Substitutions in a minibinder against a Paenibacillus DUF6794 domain-containing protein

The binder covered a mostly helical surface of the Paenibacillus DUF6794 domain-containing protein, where aromatic and aliphatic side chains formed a patch bordered by charged residues. All structures and effects on binding described here came from computation, not experiment.

Target sequence: MRLRIDSLGGLIDYIIQNELTEKDKEFIVSIKESELIKLHFGLALYIRNNFELTDITKVPNLLKQYYDYKGIEKNSIGELFLHVDDISYDISIIIWERLRQLKA

Starting binder, 93 residues: SRPERELREALREARRRLRAVGISPAEARAIVRRRARLRRAYRRALRRGEPETPDAPVPGGRLQELADAMAAYLLAYMLAEDHGLEGLLEEED

Predicted starting complex, target first:
């Protein structure tokens, strides 16, 4: 069953607190910047598929907060080329950075 | 031919791993096809020797297994492109 969380920070917190096993966290923290393809194929794909991000019309507040986070203006060229995979990837980067900071 | 036989074997294994983690081969193909920049980055990393095969297997978590299955499929996809055998990507979907 897909879970809908319509808040960028809320989704990030939920995933860290409730979805990641210790093995998942160890894997994520182990990923070097040169290996970010592992993040694309792992966590980012998981987020895309499990949190309603395949249809961003169902998460309008998350999208608004994401625009603010990325500096994307409404009706800009950046908005026209936005893909849900970009959103899930950027979320996965935030989680990756946060988990690495917690381990530091 | 030898490249075709090797590709068919790689695809069979990659598809098996994808199904084990809940990703259909058609979905994996769409993801890889859509992400040309990702394919180029991975080729560069391979040329540098940066993606490493694990020296000792450790039981992976769900996210590692997902990443590994997608990476196996990406390698098969690129092999098909390199040999002009893209038709094989569609035969078992």

The binder's second and third helices lay against this surface. Each round altered the current lead, the best design up to that point, and was judged against it.

Round 1. Together, L63->R and A67->I in the third helix were expected to hurt binding greatly. Binder L63 had nestled among target D24, F27, I28, L43 and Y46, and A67 against target F27, K38 and F41. The variant could not be placed reliably. Burying a charge or crowding the alanine's site could each have been responsible.

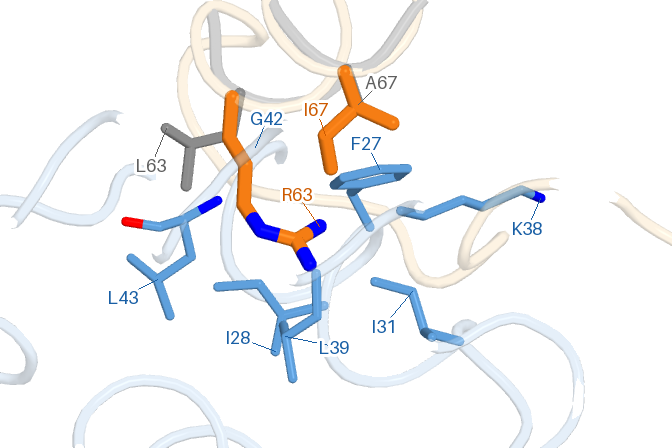
L63->R and A67->I laid onto the earlier pose near target F27, I28, K38 and L43, with old side chains gray, new ones orange and target residues blue. The close-ups each come from a single predicted structure, whose polar contacts are dashed; the description keeps to bonds found in a majority of the models.

Round 2. I31->M with A67->M was expected to hurt. Binder I31, in the second helix, had touched target L45, while A67 had sat against target F27, K38 and F41. No dependable pose emerged, so a poor fit of the longer methionines was only a possibility.

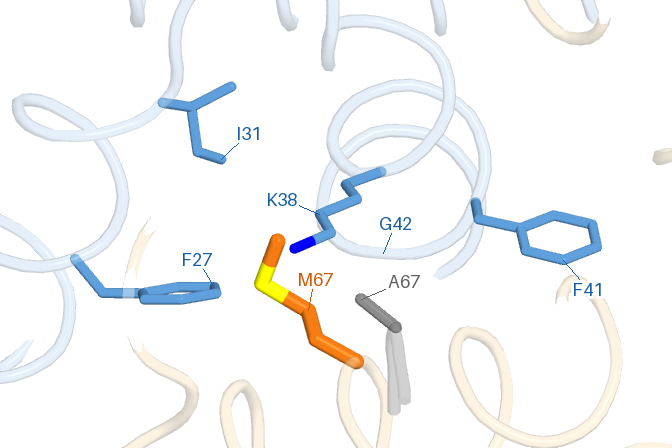
A67->M beside target F27, K38 and F41.

Round 3. On its own, L63->E was expected to hurt severely. The binder's position became uncertain, plausibly because a carboxylate is costly to strip of water and bury where leucine had met target F27, I28, L43 and Y46.

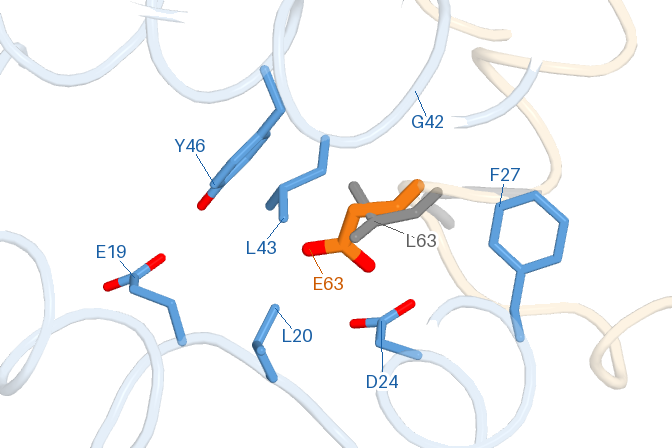
L63->E laid onto the earlier pose near target D24, F27, L43 and Y46.

Round 4. The pair E50->D and Q64->P was expected to hurt. Binder E50, in a loop, had only grazed target S34 and E35, whereas Q64 had rested on target F27. Proline may have disturbed the third helix, but no trustworthy structure was available to show this.

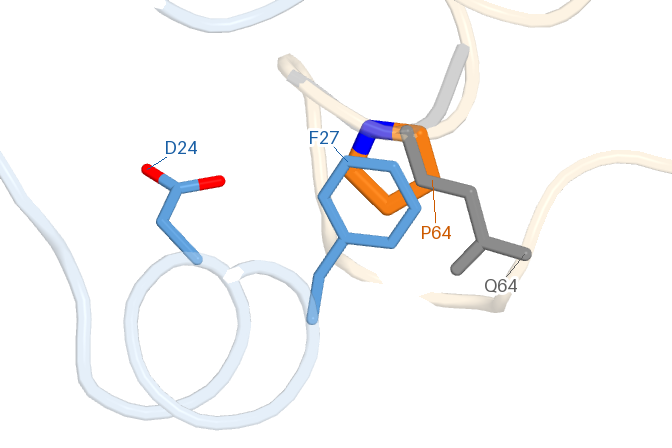
Q64->P beside target D24 and F27.

Round 5. Combining L38->Y with Q64->V was expected to hurt badly. Binder L38 had contacted target I37, H40 and F41, and Q64 had contacted target F27. The new arrangement was unresolved; tyrosine's bulk and valine's weak preference for helices were both possible causes.

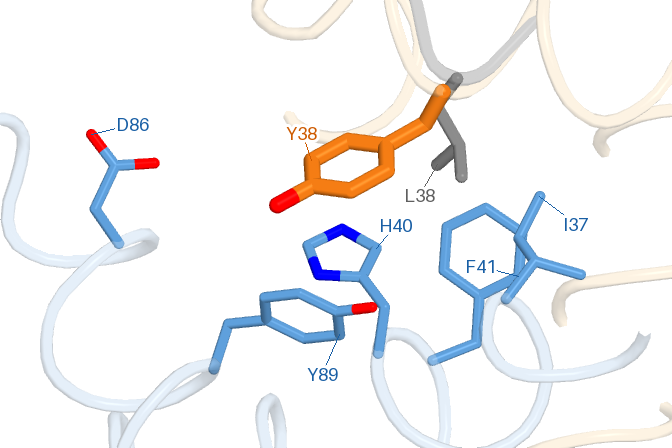
L38->Y near target I37, H40, F41 and Y89.

Round 6. E27->A and L63->F were expected to do considerable harm. Alanine could not keep binder E27's salt bridge to target R48 or its hydrogen bond to N49, and phenylalanine may have overfilled the leucine's pocket. No reliable pose was found, and the two effects could not be separated.

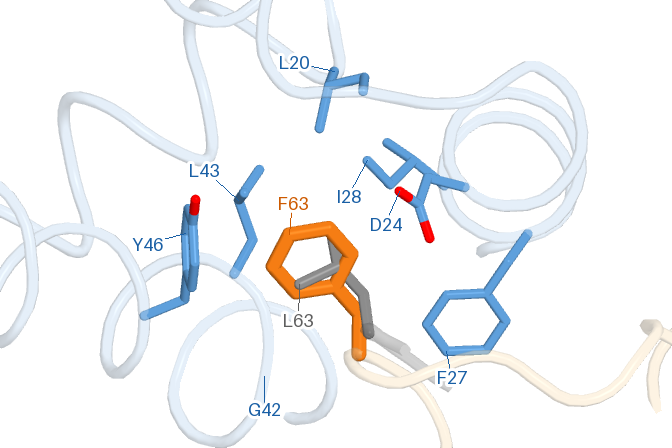
L63->F among target F27, I28, L43 and Y46.

Round 7. The loop substitutions P51->A and G60->E were expected to help greatly, and the variant replaced the starting design as the current lead. Binder A51 lay against target E35, where proline had made no lasting contact. E60 formed a salt bridge with target K23, which glycine had only brushed, although it also approached the like charge of target E26. Elsewhere, binder I31 gained contact with target H40 and F41, while E27 lost its hydrogen bond to target N49. Engaging the charged border probably contributed, but neither substitution was tested alone.

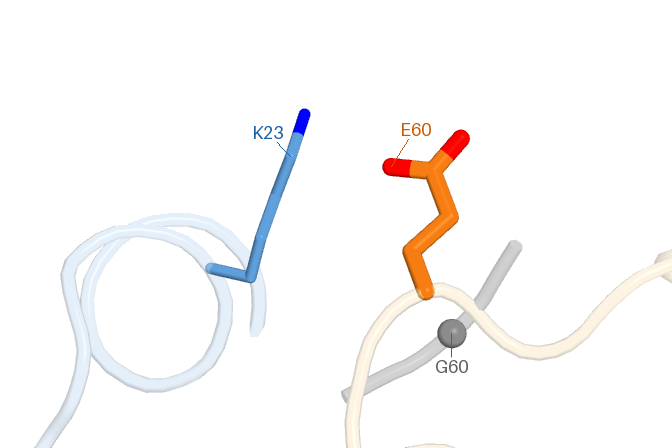
G60->E beside target K23.

Round 8. R34->Q with A41->H was expected to hurt substantially. Binder R34 had leaned on target H83 and formed salt bridges with D85 and D86; glutamine offered just a hydrogen bond to H83. Binder position 41 scarcely reached target S34 in either form, making lost charge pairing the likelier cause.

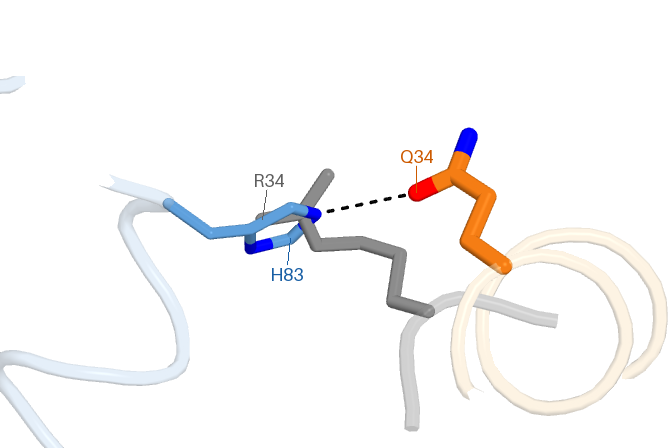
R34->Q beside target H83, with the old binder laid onto the new pose.

Round 9. Introducing L38->Y and R62->S was expected to hurt. The tyrosine retained leucine's contacts with target I37 and Y89 but exchanged L36 for H40, and binder I31 lost its hold on that histidine. Binder position 62 stayed at the fringe of target D24, so the larger ring seemed the more probable cause.

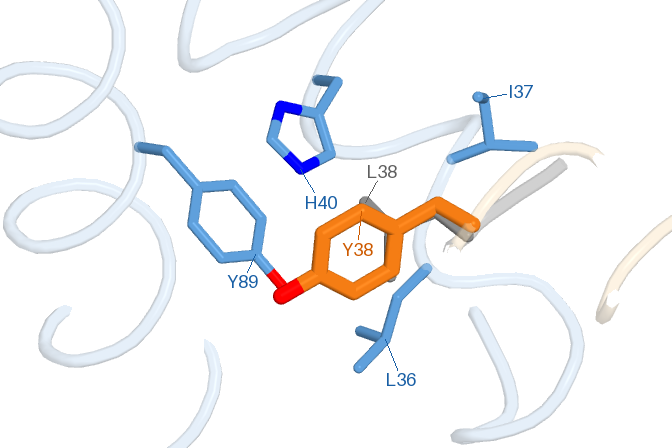
L38->Y among target L36, I37, H40 and Y89.

Round 10. The single substitution R35->S was expected to hurt. Binder R35 had stretched from the second helix across target I37, H40 and Y89, hydrogen-bonding to the D85 backbone and pairing with D86. Serine hardly reached the target, and those losses apparently went uncompensated in this design.

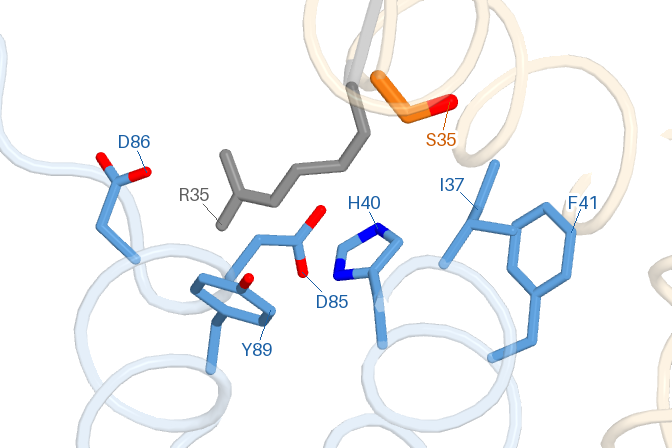
R35->S near target I37, H40, D85, D86 and Y89.

Round 11. G61->S and A71->V were expected to help, and both were carried forward. Where glycine had skimmed target D24, binder S61 hydrogen-bonded to it and touched target K23. V71, like alanine before it, met target F41. The backbone of binder E52 also gained a hydrogen bond to target K38, although binder I31 parted from target H40. A better-anchored loop, fuller coverage of F41, or both could explain the gain.

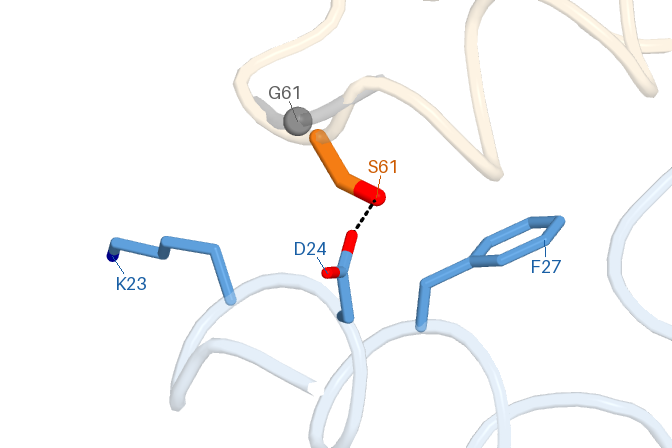
G61->S beside target K23, D24 and F27.

Round 12. I31->Y was expected to make little difference and was not kept. Isoleucine had touched target F41 and L45. Tyrosine also reached target H40, R48 and D85, with hydrogen bonds to H40 and the L45 backbone. These additions brought no predicted benefit, perhaps because burying polar groups offset them.

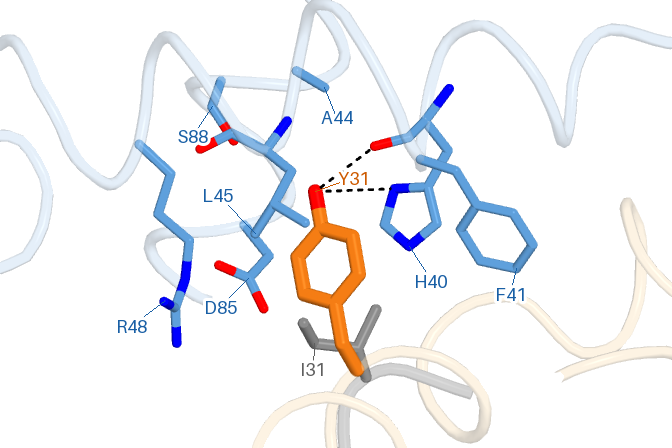
I31->Y among target H40, F41, L45, R48 and D85.

Round 13. In the loop, E52->P was expected to hurt. The backbone of binder E52 had hydrogen-bonded to target E35 and K38, whereas proline merely rested against those residues and I37. Proline lacks an amide hydrogen and restricts backbone shape, which probably accounted for the lost bonds.

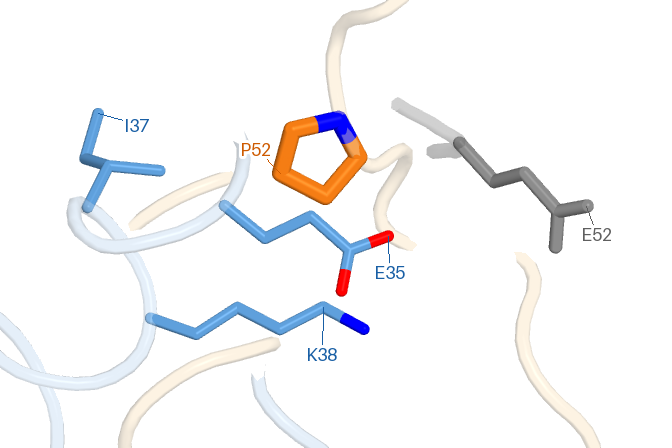
E52->P beside target E35, I37 and K38.

Round 14. Q64->E was expected neither to help nor to hurt appreciably, leaving the current lead in place. Both side chains lay against target F27, suggesting that their shared shape mattered more than charge.

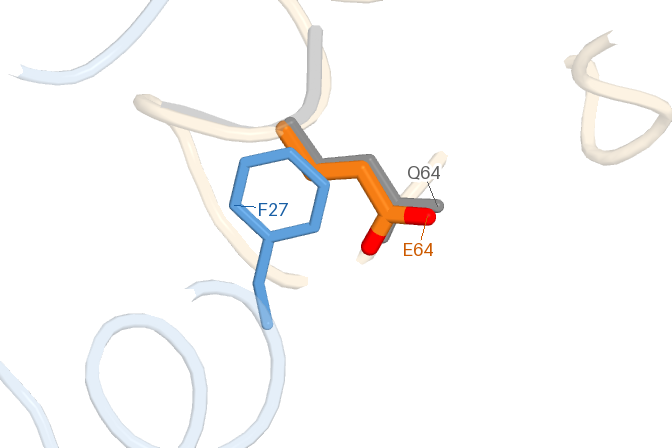
Q64->E beside target F27.

Round 15. R35->S, now in a binder carrying S61 and V71, was expected to help and was adopted. Arginine had contacted target H40 and D85 and formed a salt bridge with D86, while serine again made only glancing contact. The contacts did not explain the reversal from round 10; the effect appeared to depend on the rest of the binder.

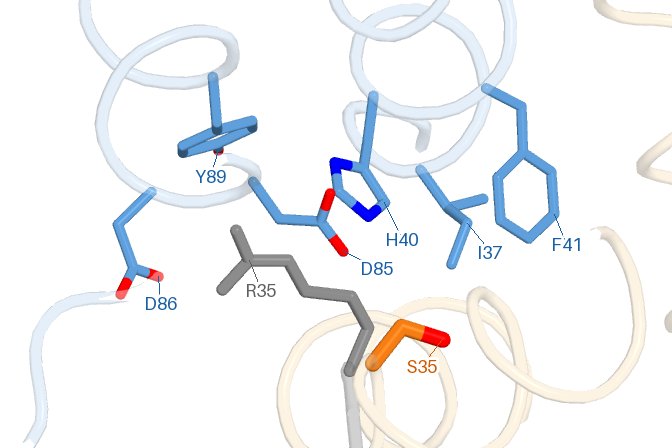
R35->S near target H40, F41, D85 and D86.

Round 16. Together, L38->I and Y42->K were expected to hurt greatly. Binder Y42 had covered target E35, I37 and K38, but lysine found no stable partner. Isoleucine kept target I37 and H40 while losing Y89. Removal of the aromatic ring plausibly mattered, though its share was not isolated.

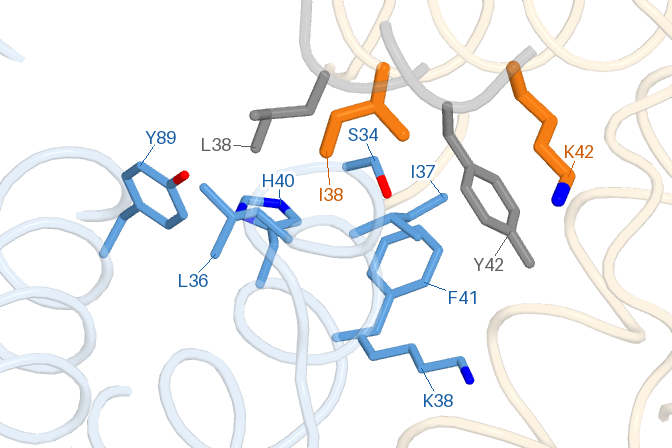
L38->I and Y42->K near target I37, K38, H40 and Y89.

Round 17. E50->Y was expected to leave binding about the same and was not retained. Both residues hydrogen-bonded to target S34 through the backbone, which may explain why the side chain mattered little here.

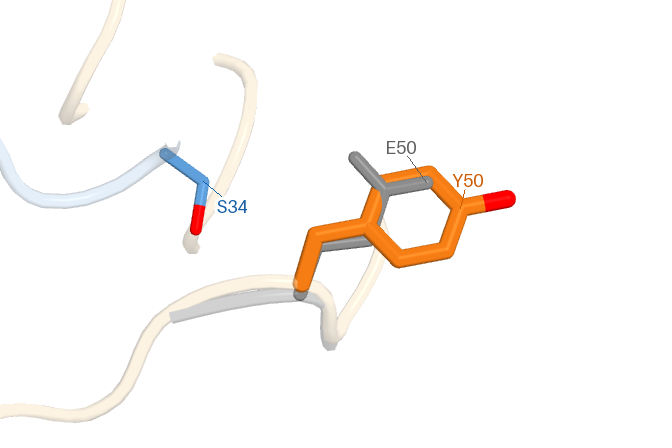
E50->Y beside target S34.

The best design came from round 15 and carried R35->S, P51->A, G60->E, G61->S and A71->V. It was predicted to bind far better than the starting design, with a confidently modelled interface.

Final sequence: SRPERELREALREARRRLRAVGISPAEARAIVRRSARLRRAYRRALRRGEAETPDAPVPESRLQELADAMVAYLLAYMLAEDHGLEGLLEEED

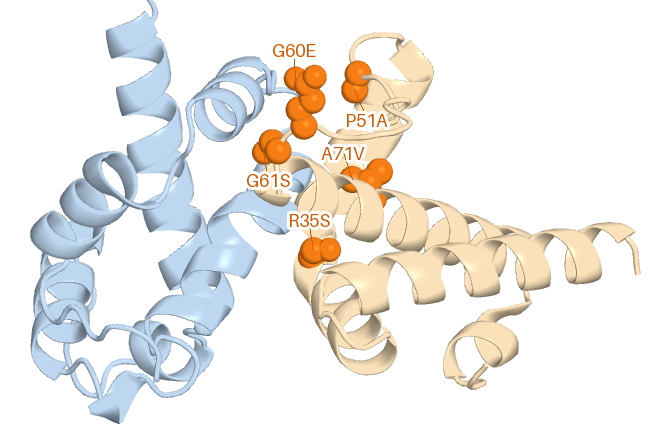
The final complex, with the target pale blue, the binder pale orange and side chains that differ from the start as orange spheres.

The predictions favored a hydrophobic center of well-fitted side chains: binder L63 against target I28, L43 and Y46, binder L66 on target L45 and Y46, and binder I31, M70, V71 and L74 around target F41. Beside these, the best design kept leucine at 38 and tyrosine at 42 over target I37. At the border, it matched charges, pairing binder E27, R34 and E60 with target R48, D85 and K23, respectively. Binder S61 bonded to target D24, and the backbone on either side of binder A51 bonded to target S34, E35 and K38.

The predictions disfavored a charge at binder position 63 and proline at 52. Less certainly, since the evidence came from paired substitutions, they disfavored larger residues at 63 or 67 and replacement of R34, L38 or Y42. Extra contacts alone did not ensure a predicted gain, and serine at 35 was favored only once S61 and V71 were present.